Side-chain swaps in a minibinder for a Chitinophagaceae response regulator

The starting design was a 76-residue minibinder that laid its third and fourth helices against a mostly helical face of its target, a response regulator from Chitinophagaceae. All the structures here were computed rather than measured, so every effect on binding is a prediction.

Target sequence: MNRILIVDDNTDILWVVEIILKRYGFEVMTTLKGEEVLSKTKSFAPQLILLDVFLSGVDGIDVCNTLKSNPITKDIPVIMISAHTNFKEIKKFCKADDFMAKPFDANELVRKIKHYIGTPVKD

Starting binder sequence: ESLEELLERLAEEDDDEKVAKIIIQIIKELAKKGLEIIAEFFKELAKEFAEGGLDKEEIKELLRSAVEHVERRRKQ

The two are predicted to dock like this:
């Protein structure tokens, strides 16, 4: 179990996170577009989704809640990523499994992922 | 000195201490350009390289890829 979908409209974050996770043995798919998340989740079948709260064109919280209401995708862990640190307020409206603040380092990112899906399968 | 010039020097350099110094210069240039996310990532990689946990050819490839990413993004 090693597939991660990363959703963020910042291409520098996508590039860095993809590199980090691939170095730790994860398989990664990325998208800039919140409207693609449901379809890519169904086709890529990720074991975990990293999802930015603030996306261009859509609200990341709405994307998360859509994933959690869909029988096919509701059991996939979703970690929301946000530059805002007031997660108590976001939790009132978001059904995500966990939250992580920007900025974060590679160790923090990998530790949170391993908590939900364990160590990646080699190759 | 530009990122392209630094990458050219890095590609030809084989001495670990000189490689480390060029990496630091690239990181400083990335930070000056407001590319802090990428610069911070490479600061962590530079520490790993200095501790012997990262192959110098791997970090050279990552730096080349990062500069290509930055240049592609800048042209858009």
């Amino acid at each position: 179990m090693n597939r991660i979908l990363i959703v963020d409209d910042n291409t520098d974050i996508l590039w860095v996170v993809e590199i980090i996770l691939k170095r730790y043995g994860f398989e990664v798919m990325t998208t800039l577009k919140g409207e693609e998340v449901l379809s890519k989740t169904k086709s890529f079948a990720p074991q975990l989704i990293l999802l930015d709260v603030f996306l261009s064109g859509v609200d990341g919280i709405d994307v998360c809640n859509t994933l959690k209401s869909n029988p096919i995708t509701k059991d996939i862990p979703v970690i929301m990523i946000s530059a805002h640190t007031n997660f108590k307020e976001i939790k009132k409206f978001c059904k995500a499994d966990d939250f992580m603040a920007k900025p974060f380092d590679a160790n923090e990112l990998v530790r949170k992922i391993k908590h939900y899906i364990g160590t990646p399968v080699k190759d | 000195e530009s990122l392209e010039e630094l990458l050219e020097r890095l590609a030809e350099e084989d001495d670990d201490e000189k490689v480390a110094k060029i990496i630091i210069q690239i990181i400083k240039e990335l930070a000056k350009k407001g590319l802090e996310i990428i610069a911070e990532f490479f600061k962590e990689l530079a520490k790993e390289f200095a501790e012997g946990g990262l192959d110098k050819e791997e970090i050279k490839e990552l730096l080349r890829s990062a500069v290509e990413h930055v240049e592609r993004r800048r042209k858009q």

The binder's Ile37, Phe41, Phe42, Leu62 and Ala66 covered a hydrophobic patch formed by the target's Ile13, Trp15, Val16, Ile19 and Ile20. At one edge, target Asp12 met binder Ile38, His69 and Arg73; at the other, target Arg23 paired with binder Glu48 and Glu58. A script chose the swaps, all in the binder, and each variant was built on and compared with the baseline, meaning the best design up to that point.

1. Phe41→Met replaced a ring on helix 3 that rested against the target's Trp15, Val16, Ile19 and Ile20. The swap was predicted to diminish binding sharply, and it was dropped. No reliable bound arrangement emerged. Methionine is hydrophobic too, but its thin, flexible chain probably could not cover the patch as a broad, rigid ring did.

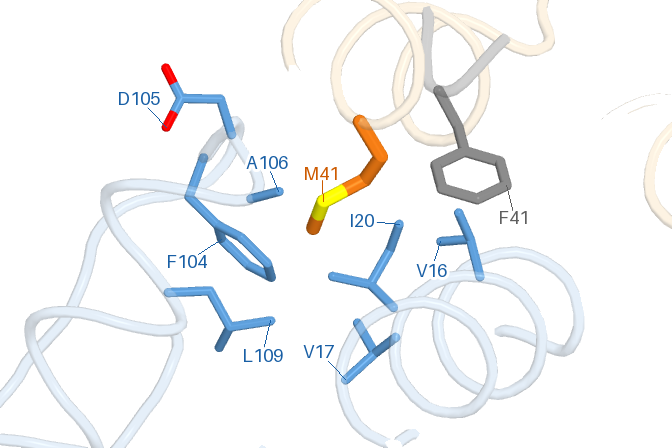
Phe41→Met near target Val16, Ile20 and Phe104, with the old side chain gray, the new one orange and the target's residues blue. In every panel, a dashed line is a polar contact in that particular model; the text counts only contacts that most of the models share.

2. Ala66→Phe and Arg73→Gln came together on helix 4, where the alanine touched target Trp15 and the arginine formed a salt bridge with target Asp12. The modelled interaction got weaker, so the baseline stayed. Phe66 reached target Asp12, Trp15 and Val16, while Gln73 only grazed Thr11 and Asp12. The binder shifted, its Phe41 leaving target Trp15, Ile19 and Ile20 and meeting Phe104. Added bulk, lost charge or both may have been responsible.

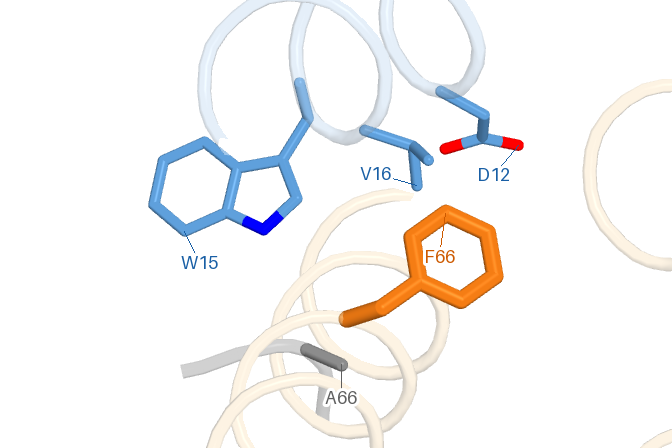
Ala66→Phe beside target Asp12, Trp15 and Val16.

3. Ile37→His changed a residue nestled against target Ile13 and Val16, and Leu54→Asp changed a loop residue that brushed target Arg23. By the model, this variant was far less likely to bind, and neither swap was kept. Its placement on the target was uncertain. A polar ring plausibly suited those aliphatic neighbours poorly, though the aspartate could have contributed.

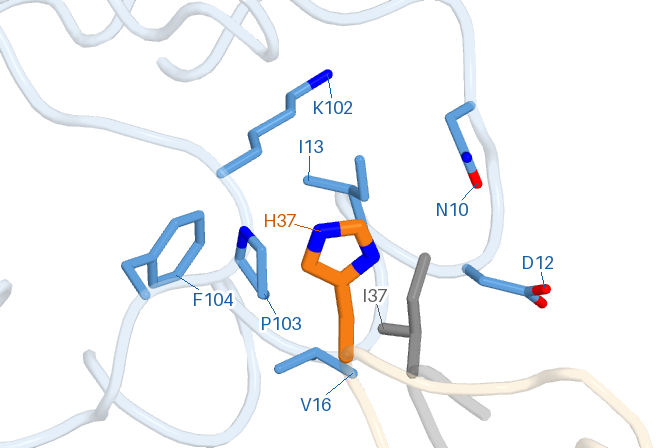
Ile37→His among target Asp12, Ile13, Val16 and Phe104.

4. His69→Val exchanged a residue that lay against target Thr11, Asp12 and Trp15 and hydrogen-bonded to Asp12. The modelled interaction became much weaker, and histidine stayed. The complex could not be predicted with confidence. Valine is short and has no side-chain hydrogen-bond donor, so it likely gave up both reach and a polar anchor.

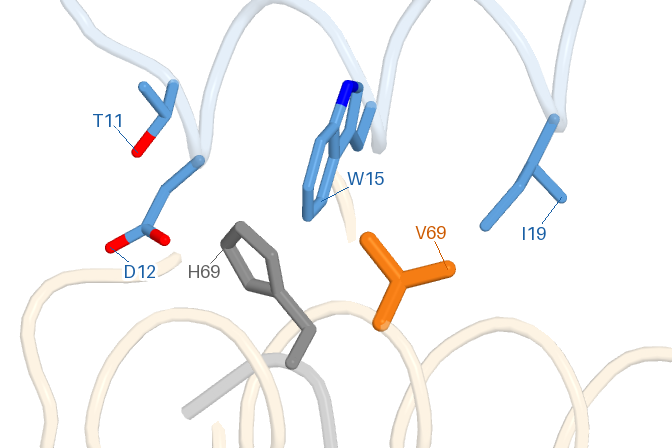
His69→Val with target Thr11, Asp12 and Trp15.

5. Ser65→Trp altered a helix 4 residue in only glancing contact with target Trp15. A large drop in predicted binding followed, and the swap was discarded. The binder found no dependable position. One possibility is that the space beside the target's tryptophan had room for serine but not for another indole.

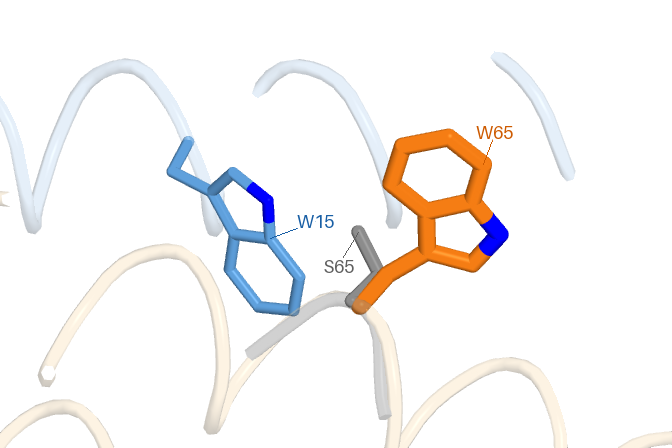
Ser65→Trp beside target Trp15, with the variant laid onto the earlier design's pose.

6. Glu48→Arg reversed the charge of a helix 3 residue salt-bridged to target Arg23. This was predicted to diminish binding, so the glutamate remained. Arg48 made no lasting contact, although binder Leu62 now touched Arg23. Replacing an attraction with repulsion between positive charges was the likely cost.

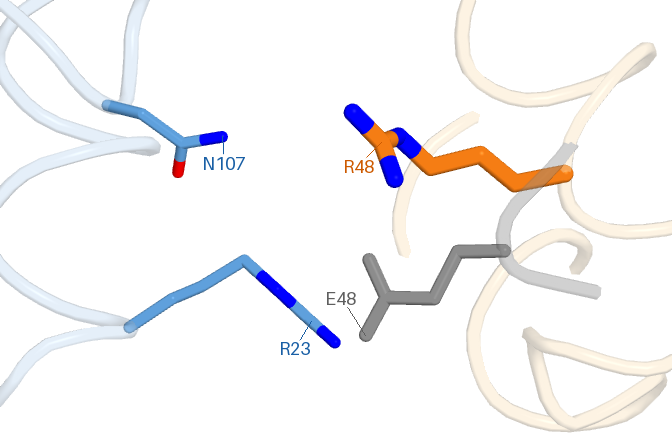
Glu48→Arg near target Arg23 and Asn107.

7. Ile37→Val shortened the side chain touching target Ile13 and Val16, while Glu48→Leu replaced a salt-bridge partner of target Arg23. The modelled interaction was about as strong as before, and the baseline stood. Val37 kept its hydrophobic neighbours and also met target Asp12; Leu48 had no consistent partner. Unless the swaps offset each other, that bridge was dispensable, suggesting that the trouble with Arg48 had been its positive charge.

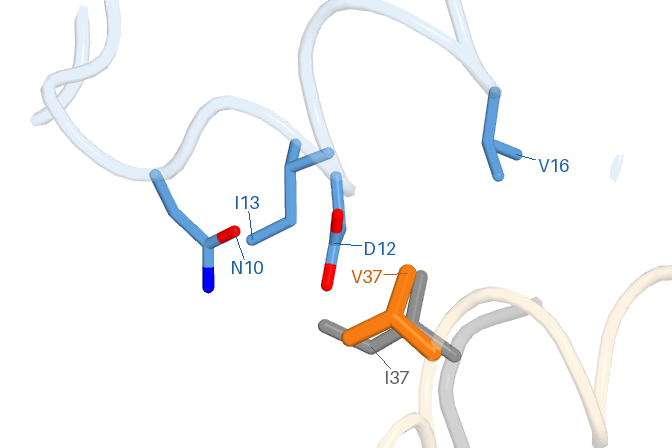
Ile37→Val alongside target Asp12, Ile13 and Val16.

8. Phe41→Val put a small branched residue where the ring had met target Trp15, Val16, Ile19 and Ile20. The model made this variant much less likely to bind, and it was set aside. It yielded no trustworthy complex. As with methionine, being hydrophobic was apparently insufficient, and valine probably could not span the patch.

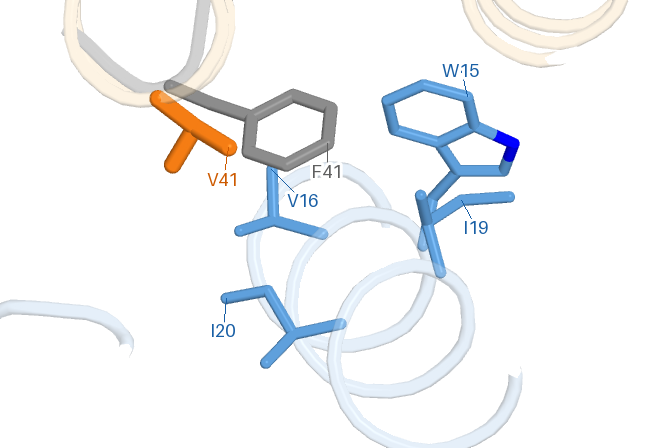
Phe41→Val facing target Trp15, Val16, Ile19 and Ile20.

9. Glu58→Gln and Arg73→Gly neutralized helix 4 residues that formed salt bridges with target Arg23 and Asp12, respectively. Predicted binding hardly moved, and the pair was not adopted. Neither new residue held a steady contact. Exposed salt bridges often contribute little because water competes for the charges, and here binder Glu48 and His69 remained available to the same target residues.

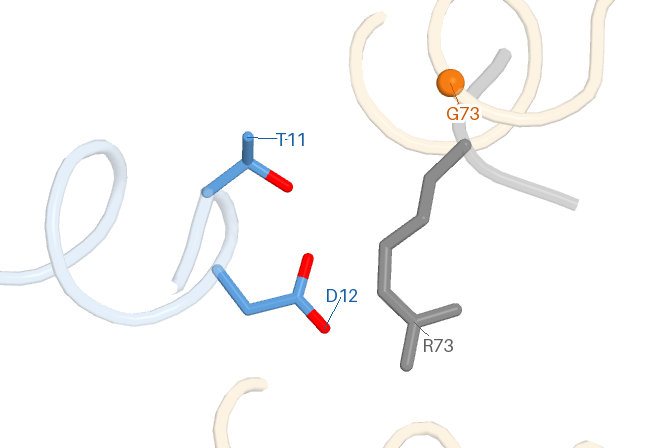
Arg73→Gly near target Thr11 and Asp12.

10. Phe41→His changed the ring lying over target Trp15, Val16, Ile19 and Ile20, and Leu62→Ile reshaped another neighbour of Ile19. Together they were predicted to diminish binding greatly, leaving the baseline in place. The model could not settle on a bound structure. A smaller, polar ring on a hydrophobic surface was the natural suspect, but the swaps were not tested separately.

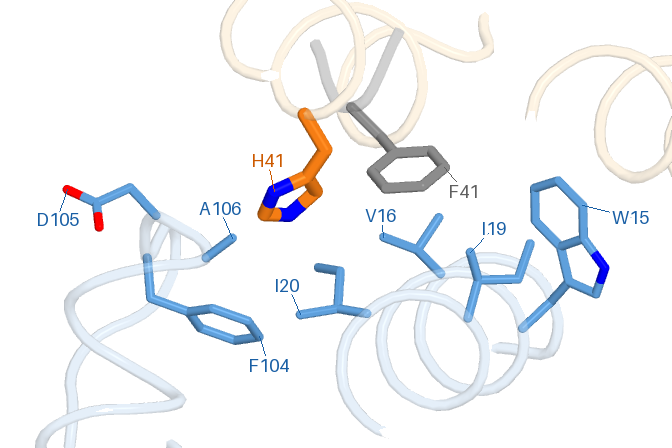
Phe41→His amid target Trp15, Val16, Ile19, Ile20 and Phe104.

11. Ile38→Tyr enlarged a residue touching target Asp12, and His69→Leu replaced the ring that hydrogen-bonded to Asp12 beside target Thr11 and Trp15. The modelled interaction got far weaker, and both were dropped. No convincing arrangement was found. Crowding at position 38 or leucine's inability to make the hydrogen bond could each have accounted for it.

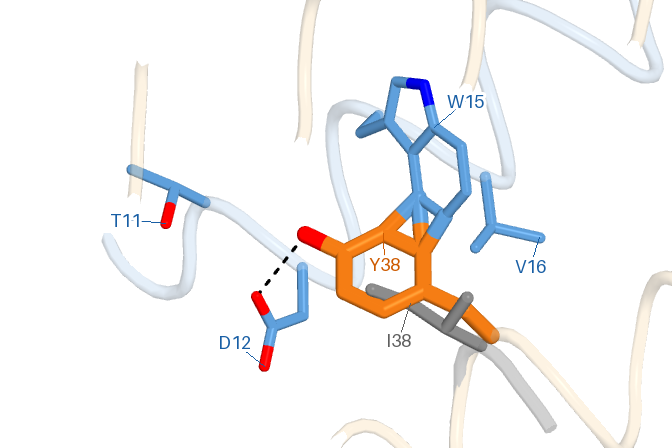
Ile38→Tyr with target Thr11, Asp12, Trp15 and Val16.

12. Arg73→Lys kept the positive charge on a residue that both leaned against target Asp12 and formed a salt bridge with it. The swap was predicted to boost binding, and this variant became the baseline. Lys73 retained the bridge without the accompanying packing. Its compact charged tip may have fitted this edge more easily than arginine's broad one, although the contacts alone did not explain the gain.

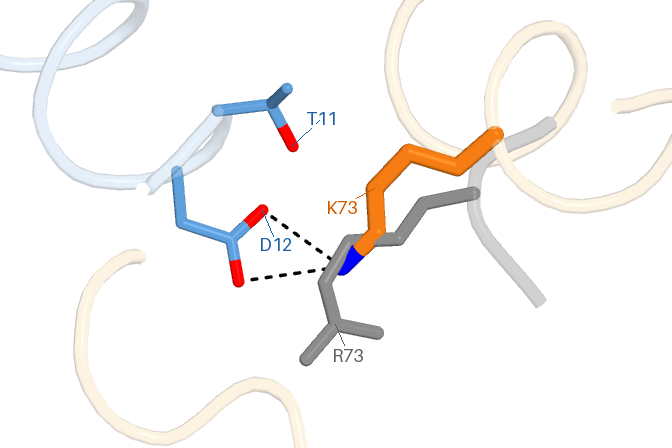
Arg73→Lys beside target Thr11 and Asp12.

13. His69→Tyr, made with Lys73 in place, enlarged the ring that touched target Thr11 and Trp15 and hydrogen-bonded to Asp12. By the model, the variant was about equally likely to bind, so the baseline kept histidine. Tyr69 also hydrogen-bonded to Asp12 and lay against Trp15, apparently filling much the same role. Elsewhere, binder Glu44 gained a hydrogen bond to the backbone of target Ala106, while binder Phe41 lost touch with Trp15.

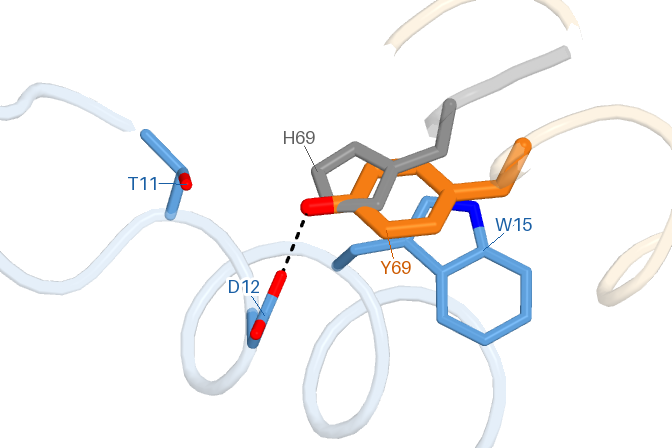
His69→Tyr near target Thr11, Asp12 and Trp15.

14. Ile38→Gln changed a residue now resting on target Asp12 and Trp15, and Glu58→Phe replaced a charged partner of target Arg23. The modelled interaction weakened severely, and neither was carried forward. The binding geometry was unresolved. Since Glu58 had been neutralized earlier without evident cost, polarity at position 38 or bulk at 58 seemed likelier causes than the missing charge.

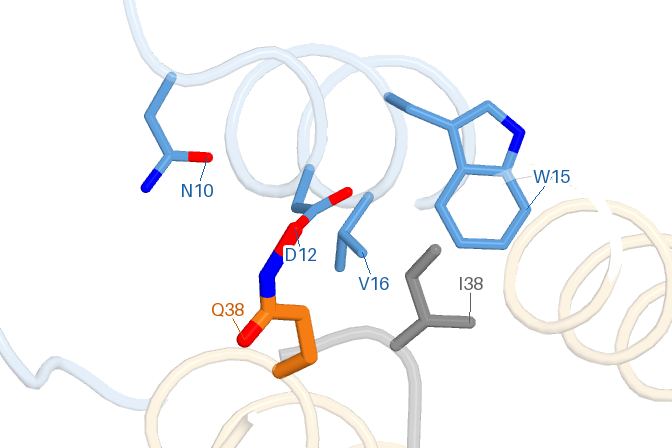
Ile38→Gln among target Asn10, Asp12, Trp15 and Val16.

15. Glu48→Gly removed a side chain salt-bridged to target Arg23, while Leu62→Lys changed one that lightly touched target Trp15, Ile19 and Arg23. Binding became far less likely, by the model, and the baseline held. There was no secure placement to inspect. Glycine may have loosened helix 3, and lysine would have brought a positive charge close to both Arg23 and the hydrophobic patch.

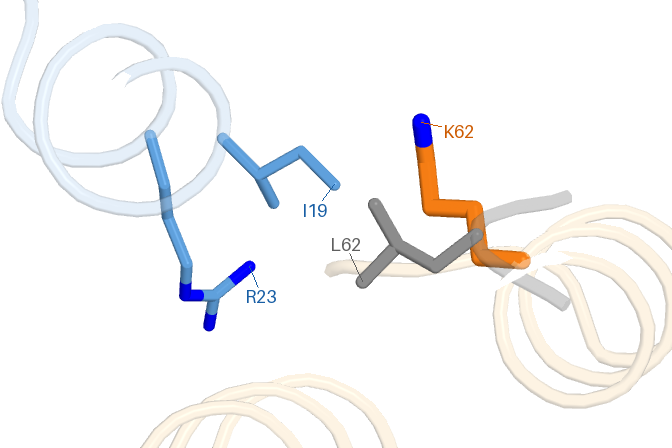
Leu62→Lys next to target Ile19 and Arg23.

16. Ile38→Val trimmed one carbon from the side chain lying against target Asp12 and Trp15. The modelled interaction got weaker, and isoleucine was retained. Val38 still touched both and added target Val16, while binder Ile37 lost contact with Asp12. Those changes did not clearly explain the result; perhaps valine filled the space less snugly despite having more neighbours.

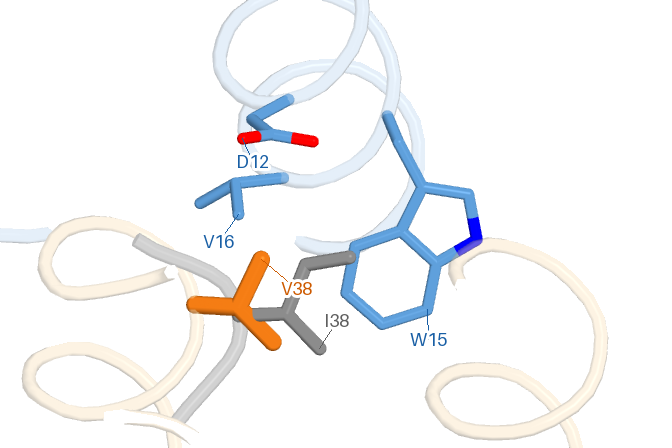
Ile38→Val against target Asp12, Trp15 and Val16.

17. Phe41→Trp placed a larger aromatic where phenylalanine contacted target Trp15, Val16, Ile19 and Ile20. It was predicted to diminish binding steeply and was not kept. Trp41 touched the very same residues, so its partners offered no explanation. Taken with the other swaps here, the result suggested that the site was sensitive to the exact size and shape of the ring.

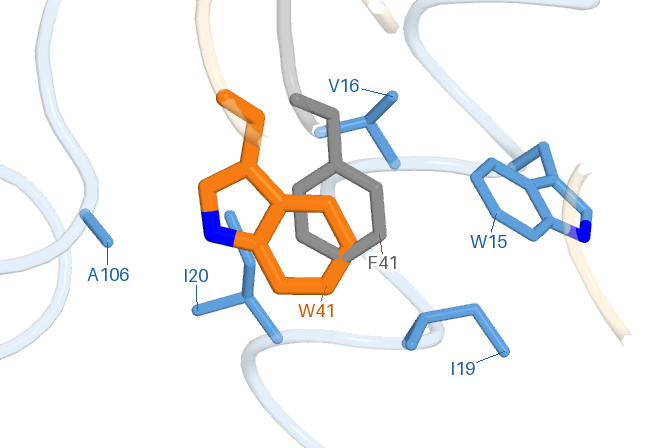
Phe41→Trp over target Trp15, Val16, Ile19 and Ile20.

18. Phe42→Gly removed a helix 3 ring that leaned on target Trp15, and Leu54→His changed the loop residue skimming target Arg23. This variant was much less likely to bind, by the model, and was discarded. Its bound structure remained uncertain. Glycine probably uncovered Trp15 and made the helix less stable, though a role for position 54 could not be excluded.

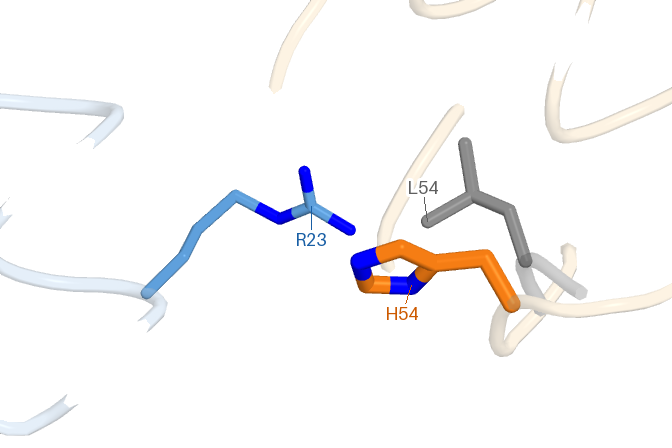
Leu54→His near target Arg23, with the variant laid onto the earlier design's pose.

19. Leu35→Phe changed a loop residue that scarcely reached target Asp12, and His69→Tyr again replaced the ring hydrogen-bonded to Asp12 beside target Thr11 and Trp15. The modelled interaction got much stronger, and both swaps entered the baseline. Phe35 settled against Asp12. Tyr69 lay against Asp12 and Trp15, hydrogen-bonding to the Asp12 side chain and the backbone of Thr11 and Asp12. Binder Phe41 traded target Trp15 and Ile19 for Phe104, Asp105 and Ala106. Because Tyr69 alone had changed little, Phe35 appeared necessary for the gain, either by itself or by helping to seat the tyrosine.

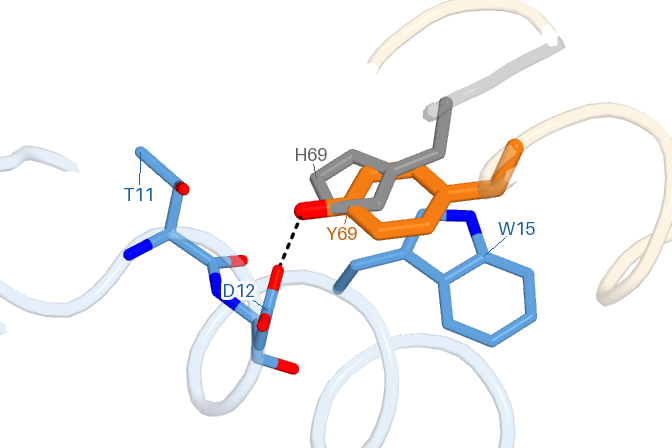
His69→Tyr alongside target Thr11, Asp12 and Trp15.

That last variant was the best overall. It carried Leu35→Phe, His69→Tyr and Arg73→Lys, had a confidently predicted interface and was, by the model, far more likely to bind than the starting design.

Final binder sequence: ESLEELLERLAEEDDDEKVAKIIIQIIKELAKKGFEIIAEFFKELAKEFAEGGLDKEEIKELLRSAVEYVERKRKQ

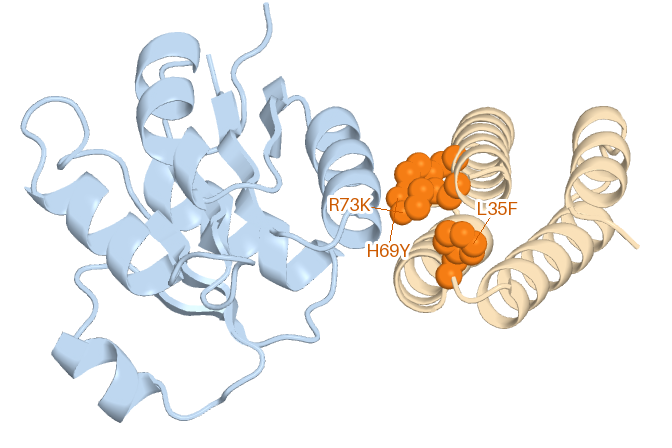
The whole final complex, with the target pale blue, the binder pale orange and the side chains that differ from the start as orange spheres.

What the predictions favored against this target was a closely fitted hydrophobic centre. Binder position 41 called for phenylalanine, which finished against target Val16, Ile20 and the stretch from Phe104 to Ala106; smaller, more flexible and larger replacements all fared far worse. Isoleucine was preferred to valine at position 38, beside target Asp12 and Trp15, whereas position 37 seemed to accept either over target Ile13. Binder Phe42, Ser65 and Ala66 completed the surroundings of Trp15, although positions 42 and 66 were only changed in paired swaps.

Around target Asp12, the predictions favored a ring able to donate a hydrogen bond at binder position 69, best of all tyrosine accompanied by Phe35, together with lysine at 73. The salt bridges from binder Glu48 and Glu58 to target Arg23 each looked expendable. The changes to avoid, by the model, were positive charge facing Arg23, bulky rings at 65 and probably 66, an aliphatic residue at 69 and, less certainly, polar residues or glycine in the hydrophobic face of helix 3.